# Reading a nanobody interface with an SMI1/KNR4 family protein

The site on this SMI1/KNR4 family protein posed a mixed chemical problem. Exposed hydrophobic side chains lay among acidic ones, and covering the former risked stripping water from the latter. Every structure and outcome described here came from computational prediction, and none was measured.

Target sequence: MINQLKPTEIIRDEMGCWVHPEYLKYLDDNHADQEWLSQSDWDQLKEHFNIVTTRLYLEGGVSDDLFLEIMDSSDLSKWNPIAPHGFFLIDIGFTEDGAEALFAKEVKAESKEG

Starting nanobody: EVQLVESGGGLVQAGGSLRLSCAASGFDVSKNRSDWYRQAPGKQRVVVASILASGNTYYSNSVKGRFTISRDNAKNTVYLQMNSLKPEDTAVYYCAAVELRNRRNPYKYWGQGTQVTVSS

Backbone model:
Amino acid sequence: MINQLKPTEIIRDEMGCWVHPEYLKYLDDNHADQEWLSQSDWDQLKEHFNIVTTRLYLEGGVSDDLFLEIMDSSDLSKWNPIAPHGFFLIDIGFTEDGAEALFAKEVKAESKEG
Amino acid sequence: EVQLVESGGGLVQAGGSLRLSCAASGFDVSKNRSDWYRQAPGKQRVVVASILASGNTYYSNSVKGRFTISRDNAKNTVYLQMNSLKPEDTAVYYCAAVELRNRRNPYKYWGQGTQVTVSS
Repeated sequence: MINQLKPTEIIRDEMGCWVHPEYLKYLDDNHADQEWLSQSDWDQLKEHFNIVTTRLYLEGGVSDDLFLEIMDSSDLSKWNPIAPHGFFLIDIGFTEDGAEALFAKEVKAESKEG
Repeated sequence: EVQLVESGGGLVQAGGSLRLSCAASGFDVSKNRSDWYRQAPGKQRVVVASILASGNTYYSNSVKGRFTISRDNAKNTVYLQMNSLKPEDTAVYYCAAVELRNRRNPYKYWGQGTQVTVSS
């Protein structure tokens, strides 16, 4: 049974990171051996969940002092990006150059029940 | 198997300059973040400069305008050019390298440090 990607309780770990359980399960089931997703992989993921996504980045979204503090401590809990209207968080974690928050929004479906 | 070896420390008079080097092996400085930290006697180790994989640089307010972090990708080496040195810059300077493991798990490697002493 495919679980829909819906907003859920966010419980950030000791480094302040969090991954939506259904998003993580999809990655583990389909891309477990990959360090990164290709554009094609990413398009398939978005089609699978019927979502659009957007990202916010730490390195462009906070003061330089806060950026250095977070990266020094490896404590992302001090970064609390606000989801754009209609989006919900699915991933917040460190990247090579900083950190990112990934947000999803369900694509409104035209009814085709029948 | 990551090794970071700092060099270039020493004794210098206030107002002088010094260039630190951090030679890396087992770690690609062109694709990962590298930092310089310092630890003054009795103080916590603090970051003073970072160079990101992108090449963008960040500095603490205490060194901004005086220190410049750079790298030479062909030599796999990171540098800290320190100008207008002050006695309060006296510290052991450490090179740190950050590598993501398991996509999202930052791990830091540390060098042994090099002493910088600035006399008045």

Numbering ran sequentially along each chain, without an antibody scheme. Initially, the binder's framework and its three variable loops, CDR1 to CDR3, met a helical stretch bearing target Phe67, Leu68, Met71 and Asp72. CDR2 also reached a loop at target Asp97, while CDR3 lay against target strand residues Asp91, Phe94 and Thr95. All mutations were in the binder. Each mutant was compared with the parent, the best design so far, and replaced it only if it ranked better.

## The strand and the helical face

Predicted binding with p.Arg33Val and p.Arg104Lys worsened. In the parent, CDR1 Arg33 had packed against target Met71 and hydrogen-bonded to its backbone, while CDR3 Arg104 formed a salt bridge with target Asp91. The mutant could not be placed reliably, leaving each mutation's share unknown.

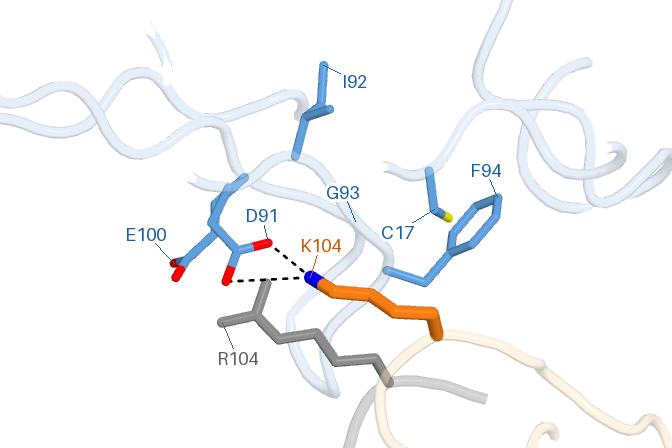
The p.Arg104Lys site is shown near target Asp91 and Phe94, with the old side chain gray, the new one orange and target residues blue. In every panel, a dashed line is a polar contact in that particular model; the text follows the consensus of the predictions, so the two can differ.

For the p.Arg104His mutant, the modelled interface bound about the same. Histidine traded the salt bridge to target Asp91 for a hydrogen bond, touched target Cys17 and Gly93, and bonded to the backbone of target Phe94. These contacts may have offset the lost bridge and binder Arg103's departure from target Glu35. The parent stayed.

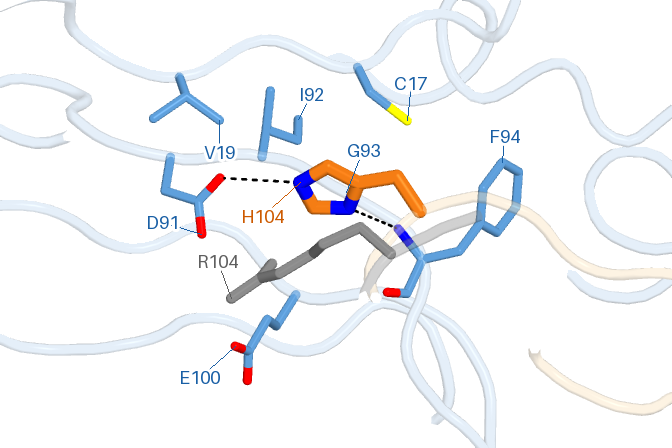
The p.Arg104His site is shown with target Cys17, Asp91, Gly93 and Phe94.

As for p.Ser50Trp, p.Tyr58Phe and p.Lys108Leu, this binder was predicted to hold the target more loosely. In CDR2, Ser50 had only grazed target Leu68, and Tyr58 had covered the helix. CDR3 Lys108 had paired with target Asp72. No dependable pose emerged, although added bulk and a lost charge were plausible costs.

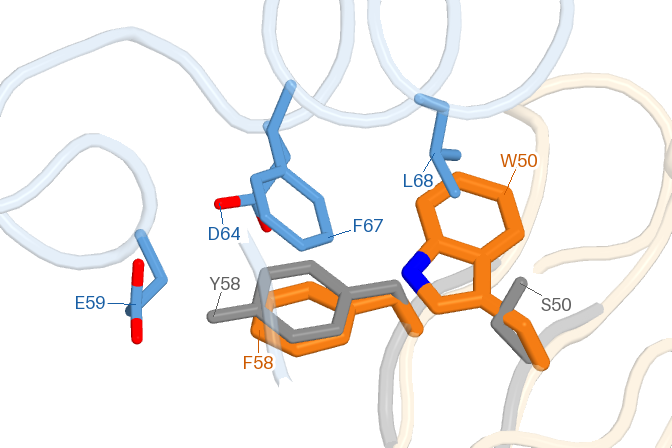
Mutations p.Tyr58Phe and p.Ser50Trp are laid onto the parent's pose beside target Phe67 and Leu68.

The pair p.Tyr58Phe and p.Leu100Tyr merited a look, because it improved predicted binding. Binder Phe58 lost the hydrogen bond to target Glu59's backbone but packed against target Glu59, Asp64, Phe67 and Leu68. In CDR3, Tyr100 kept leucine's contacts with target Phe94, Thr95 and Glu96 and added a bond to the Thr95 backbone. Binder Arg103 left target Glu35. Neither mutation could be credited alone, and both were carried forward.

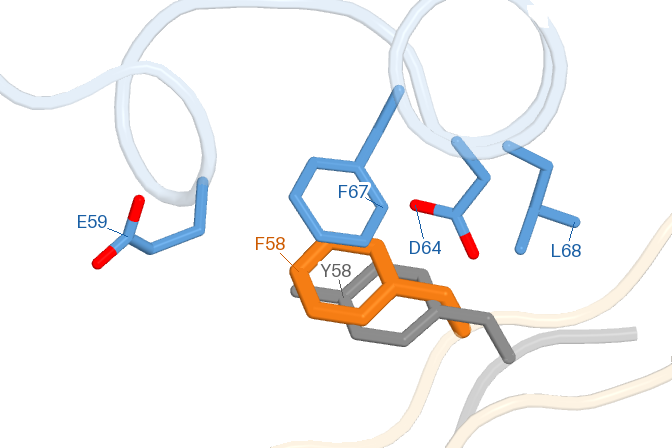
The p.Tyr58Phe site is shown with target Glu59, Asp64, Phe67 and Leu68.

## The acidic loops and their neighbours

Predicted binding after p.Asn32Ala and p.Leu52Lys was greatly reduced. CDR1 Asn32 had scarcely reached target Glu96, whereas CDR2 Leu52 had nestled against target Glu59, Phe67 and Asp97. The mutant had no reliable placement, but a charge at that packing position may have been costly despite the nearby acids.

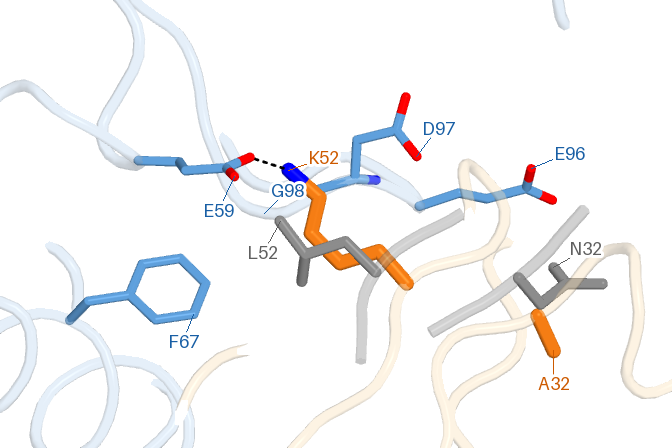
Mutations p.Leu52Lys and p.Asn32Ala appear with target Glu59, Phe67, Glu96 and Asp97.

The p.Ser54Tyr and p.Tyr100His mutant was expected to bind less avidly than the parent. At CDR2 position 54, the backbone bond to target Asp97 survived, but serine's side-chain bond disappeared. Binder His100 still bonded to target Thr95's backbone but no longer packed against target Phe94. Either loss could have mattered.

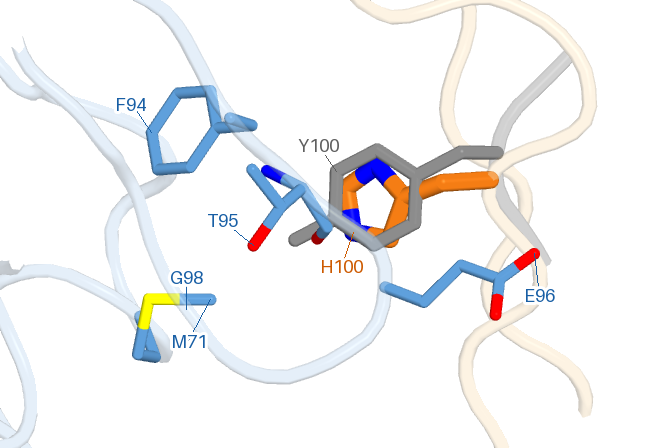
The p.Tyr100His site is shown with target Phe94, Thr95 and Glu96.

Computed binding with p.Asn32Tyr, p.Phe58Tyr and p.Lys108Arg worsened. Binder Tyr32 found no stable partner, Tyr58 regained its bond to target Glu59's backbone, and Arg108 bonded to target Met71's backbone, which lysine had only brushed in this parent. Binder Leu52 lost contact with target Glu59. The contacts did not clearly explain the decline, which came despite extra hydrogen bonds.

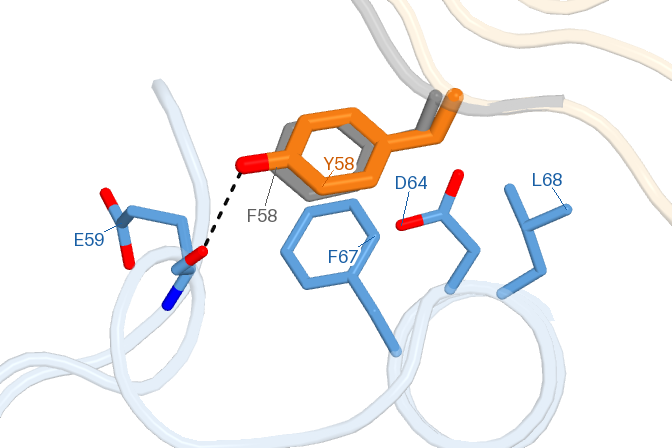
The p.Phe58Tyr site appears beside target Glu59, Asp64, Phe67 and Leu68.

For the p.Leu52Lys, p.Ser54Trp and p.Tyr100Trp mutant, the modelled interface bound far worse. No trustworthy pose showed what became of the parent's contacts around target Phe67, Phe94 and Asp97. Lysine at binder position 52 was again a suspect, though two bulky tryptophans could also have crowded the interface.

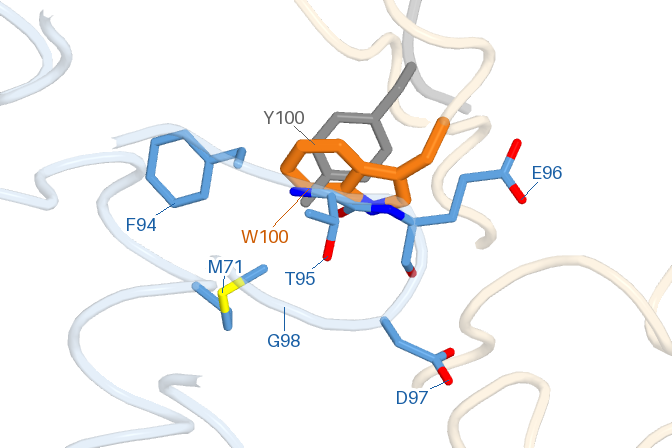
Mutation p.Tyr100Trp is laid onto the parent's pose near target Phe94, Thr95 and Glu96.

As for p.Asn32Arg, p.Arg33Ile and p.Phe58Asp, this binder was predicted to hold the target far more loosely. Its placement was uncertain. Binder Arg33 had rested on target Met71, and Phe58 on the helix. Aspartate at 58 would remove hydrophobic cover and bring negative charge near target Glu59 and Asp64, a plausible penalty that was not isolated.

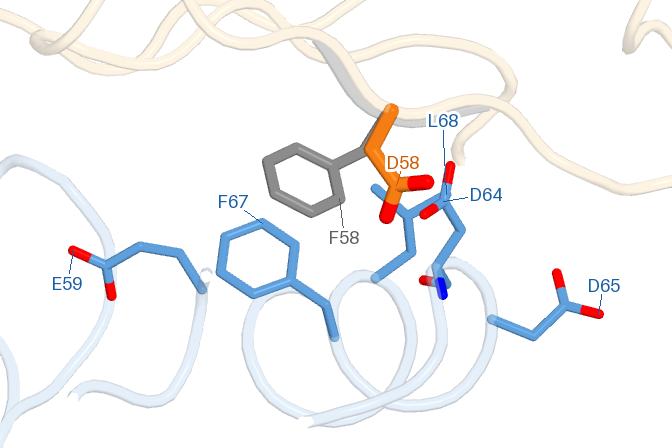
Mutation p.Phe58Asp is laid onto the parent's pose near target Glu59, Asp64 and Phe67.

The pair p.Leu52Asp and p.Tyr100Phe merited a look, because it severely impaired predicted binding. No pose was credible. Phenylalanine removed only the hydroxyl from binder Tyr100, whereas aspartate put an acid where Leu52 had touched target Glu59, Phe67 and Asp97. Repulsion and lost packing seemed the likelier explanation.

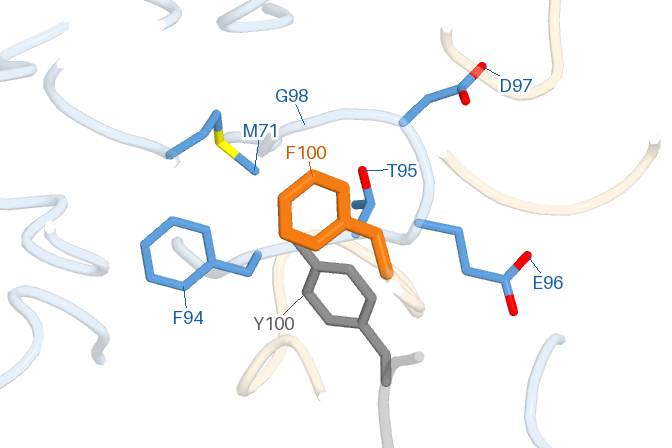
Mutation p.Tyr100Phe is laid onto the parent's pose beside target Phe94, Thr95 and Glu96.

## Around target Asp91 and Glu59

Predicted binding after p.Phe58Tyr, p.Arg103Met and p.Arg104Phe was sharply reduced. Both CDR3 arginines had formed salt bridges with target Asp91, and Arg103 also with target Glu100. Removing both charges may have hurt, but the mutant's pose was unresolved and the restored hydroxyl at binder position 58 could have contributed.

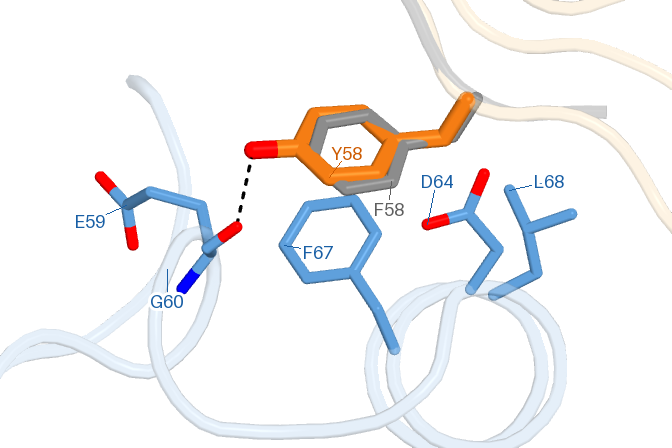
The p.Phe58Tyr site is shown with target Glu59, Gly60, Asp64, Phe67 and Leu68.

The p.Ser54Tyr and p.Arg104His mutant was expected to bind less avidly than the parent. Binder Tyr54 replaced a side-chain hydrogen bond to target Asp97 with packing. Binder His104 only skimmed the surface, giving up arginine's bridge to target Asp91 and its packing against target Cys17 and Val19. Histidine had been tolerated in an earlier parent, which pointed tentatively to the tyrosine.

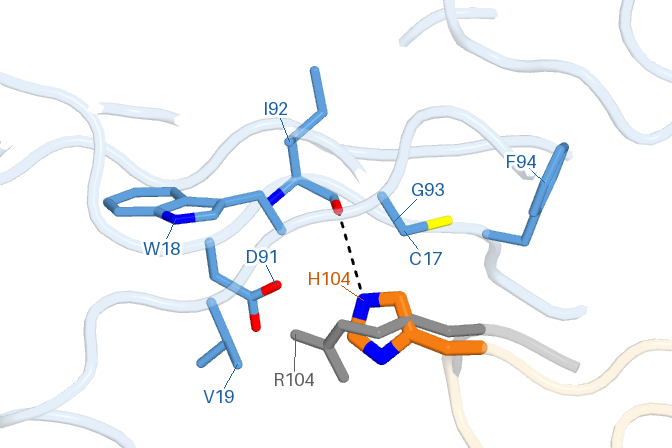
The p.Arg104His site appears beside target Cys17, Val19 and Asp91.

Predicted binding with p.Ser54Arg, p.Phe58Val and p.Arg104Lys improved. Binder Arg54 formed a salt bridge with target Glu59 while keeping its backbone bond to target Asp97. The smaller Val58 left target Glu59 but still covered target Asp64, Phe67 and Leu68, and Lys104 had no consistent partner.

Nearby, binder Ala53 gained packing and a backbone-to-backbone bond with target Glu96, and binder Asn56 bonded to target Glu59, although binder Tyr59 lost its backbone bond to target Asp64. A better fit between CDR2 and the acidic loops plausibly outweighed the losses. All three mutations entered the parent.

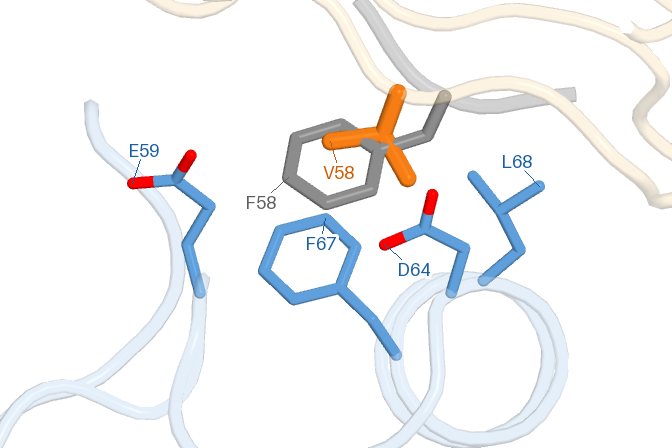
The p.Phe58Val site is shown with target Glu59, Asp64, Phe67 and Leu68.

For the p.Arg33Gln, p.Arg54Glu and p.Val58Ala mutant, the modelled interface bound far worse, with no reliable pose. Reversing the charge at binder position 54 probably turned attraction to target Glu59 into repulsion. The other mutations may also have thinned the packing on target Met71 and the rest of the helical face.

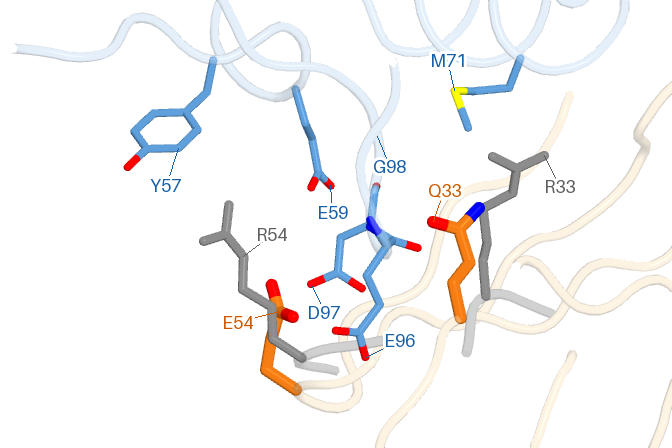
Mutations p.Arg54Glu and p.Arg33Gln appear with target Glu59, Met71 and Asp97.

As for p.Arg54Tyr alone, this binder was predicted to hold the target more loosely. Tyrosine preserved the packing and backbone bond with target Asp97 but lost the salt bridge to target Glu59. Binder Ala53 also let go of target Glu96, and binder Asn56 stopped packing against target Glu59. This suggested that the charge pair helped seat the surrounding loop.

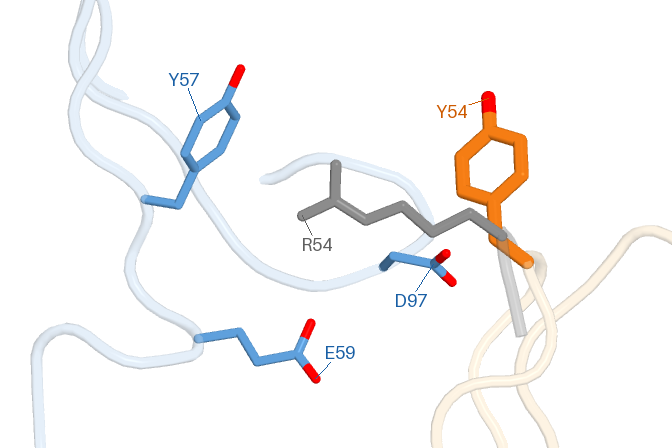
The p.Arg54Tyr site is shown with target Tyr57, Glu59 and Asp97.

## From target Phe94 to Asp97

Mutation p.Tyr100Leu merited a look, because it improved predicted binding. Leucine, the starting residue, touched target Phe94, Thr95 and Glu96 just as tyrosine did in this parent, where the earlier hydrogen bond was already absent. The contacts therefore did not explain the gain. Leu100 was carried forward, a reminder that a mutation accepted as part of a pair need not remain useful.

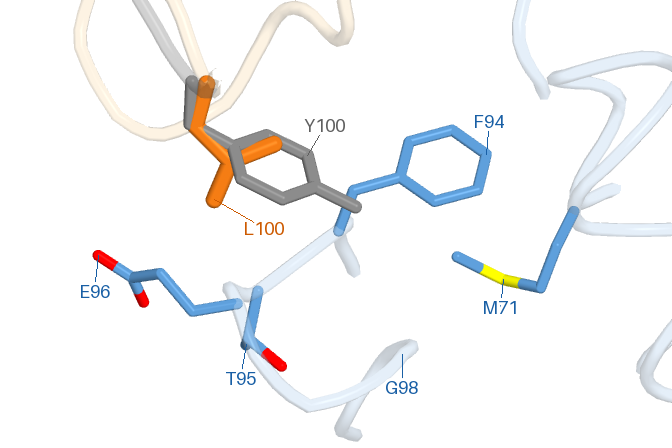
The p.Tyr100Leu site appears beside target Phe94, Thr95 and Glu96.

Predicted binding after p.Leu52Phe, p.Val58Ala and p.Leu100Ile was greatly reduced. Binder Phe52 exchanged target Glu59 for Gly98, Ala58 lost target Asp64, and Ile100 lost target Glu96. All three remained hydrophobic and kept their hydrophobic partners, so size and branching apparently mattered too, although the individual costs were inseparable.

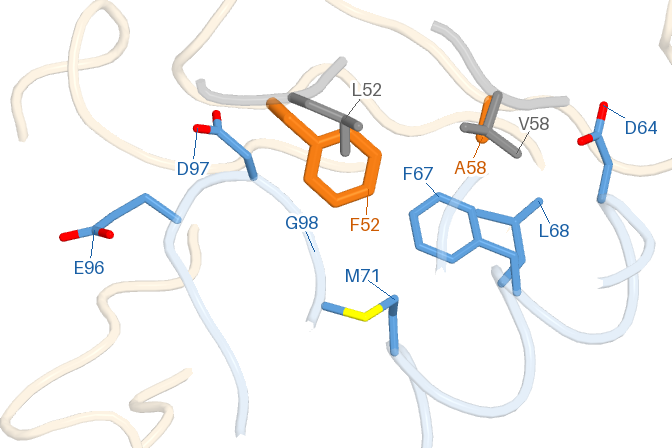
Mutations p.Leu52Phe and p.Val58Ala appear with target Asp64, Phe67, Leu68 and Asp97.

The p.Arg33Asn and p.Leu52Tyr mutant was expected to bind far less avidly than the parent. It could not be positioned with confidence. Asparagine may have been too short to replace arginine against target Met71, and tyrosine too large for leucine's place beside target Phe67 and Asp97.

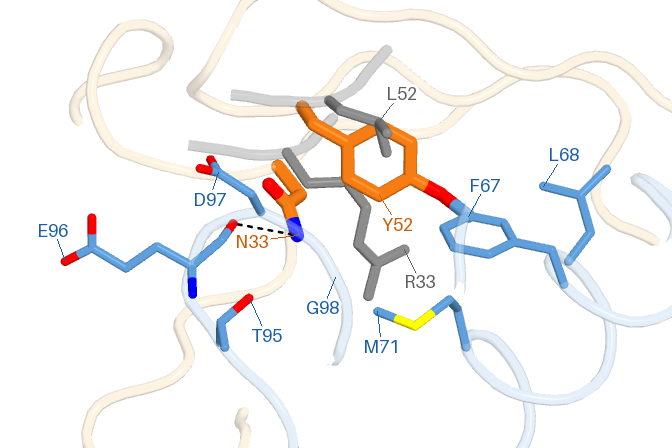
Mutations p.Leu52Tyr and p.Arg33Asn appear with target Phe67, Met71 and Asp97.

Predicted binding with p.Arg54Lys held about level. Lysine reproduced arginine's salt bridge to target Glu59 and its packing and backbone bond with target Asp97. A long, positively charged side chain thus seemed sufficient here. The parent kept Arg54.

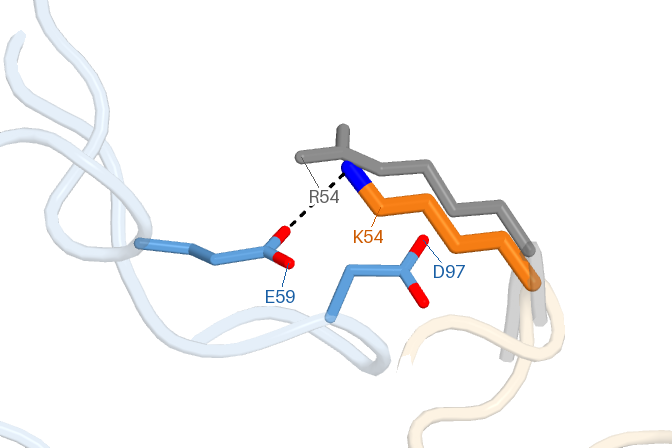
The p.Arg54Lys site is shown with target Glu59 and Asp97.

## The whole interface

The best design of the series: EVQLVESGGGLVQAGGSLRLSCAASGFDVSKNRSDWYRQAPGKQRVVVASILARGNTVYSNSVKGRFTISRDNAKNTVYLQMNSLKPEDTAVYYCAAVELRNRKNPYKYWGQGTQVTVSS

It differed from the start by p.Ser54Arg, p.Tyr58Val and p.Arg104Lys, and ranked far better, with a moderately confident predicted interface. In this complex, binder Lys104 did form a salt bridge with target Asp91.

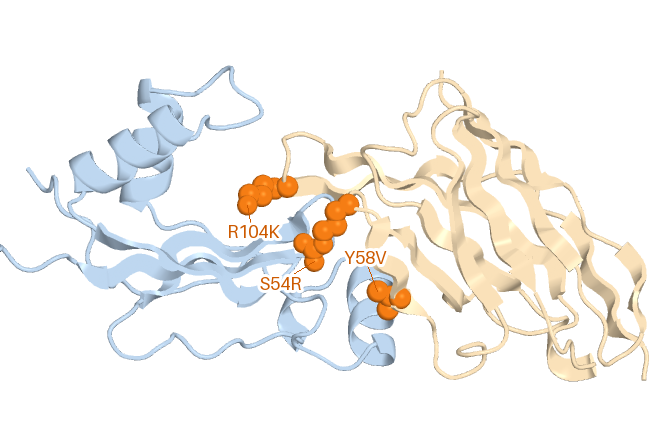
The final complex is shown with the target pale blue, the binder pale orange and side chains that differ from the start as orange spheres.

The predictions favored compact hydrophobic packing bordered by positive charge. Single mutations gave the clearest evidence: arginine or lysine at binder position 54, facing target Glu59, and leucine over tyrosine at position 100, against target Phe94. Combined mutations supported Leu52 beside target Phe67, Val58 on the helix and Arg33 against target Met71. Binder Lys104, Lys108 and Lys64 met target Asp91, Asp72 and Asp64 respectively, though position 104 showed some tolerance. Binder framework residues Tyr37, Val47 and Asn61 also touched the helical face but, like Lys64, were never varied.

The predictions disfavored tyrosine at binder position 54. They also went against mutants with charged or aromatic residues at 52, acids at 54 or 58, alanine at 58, replacements of Arg33, or loss of both charges at 103 and 104, although each of those warnings rested on mutations made together.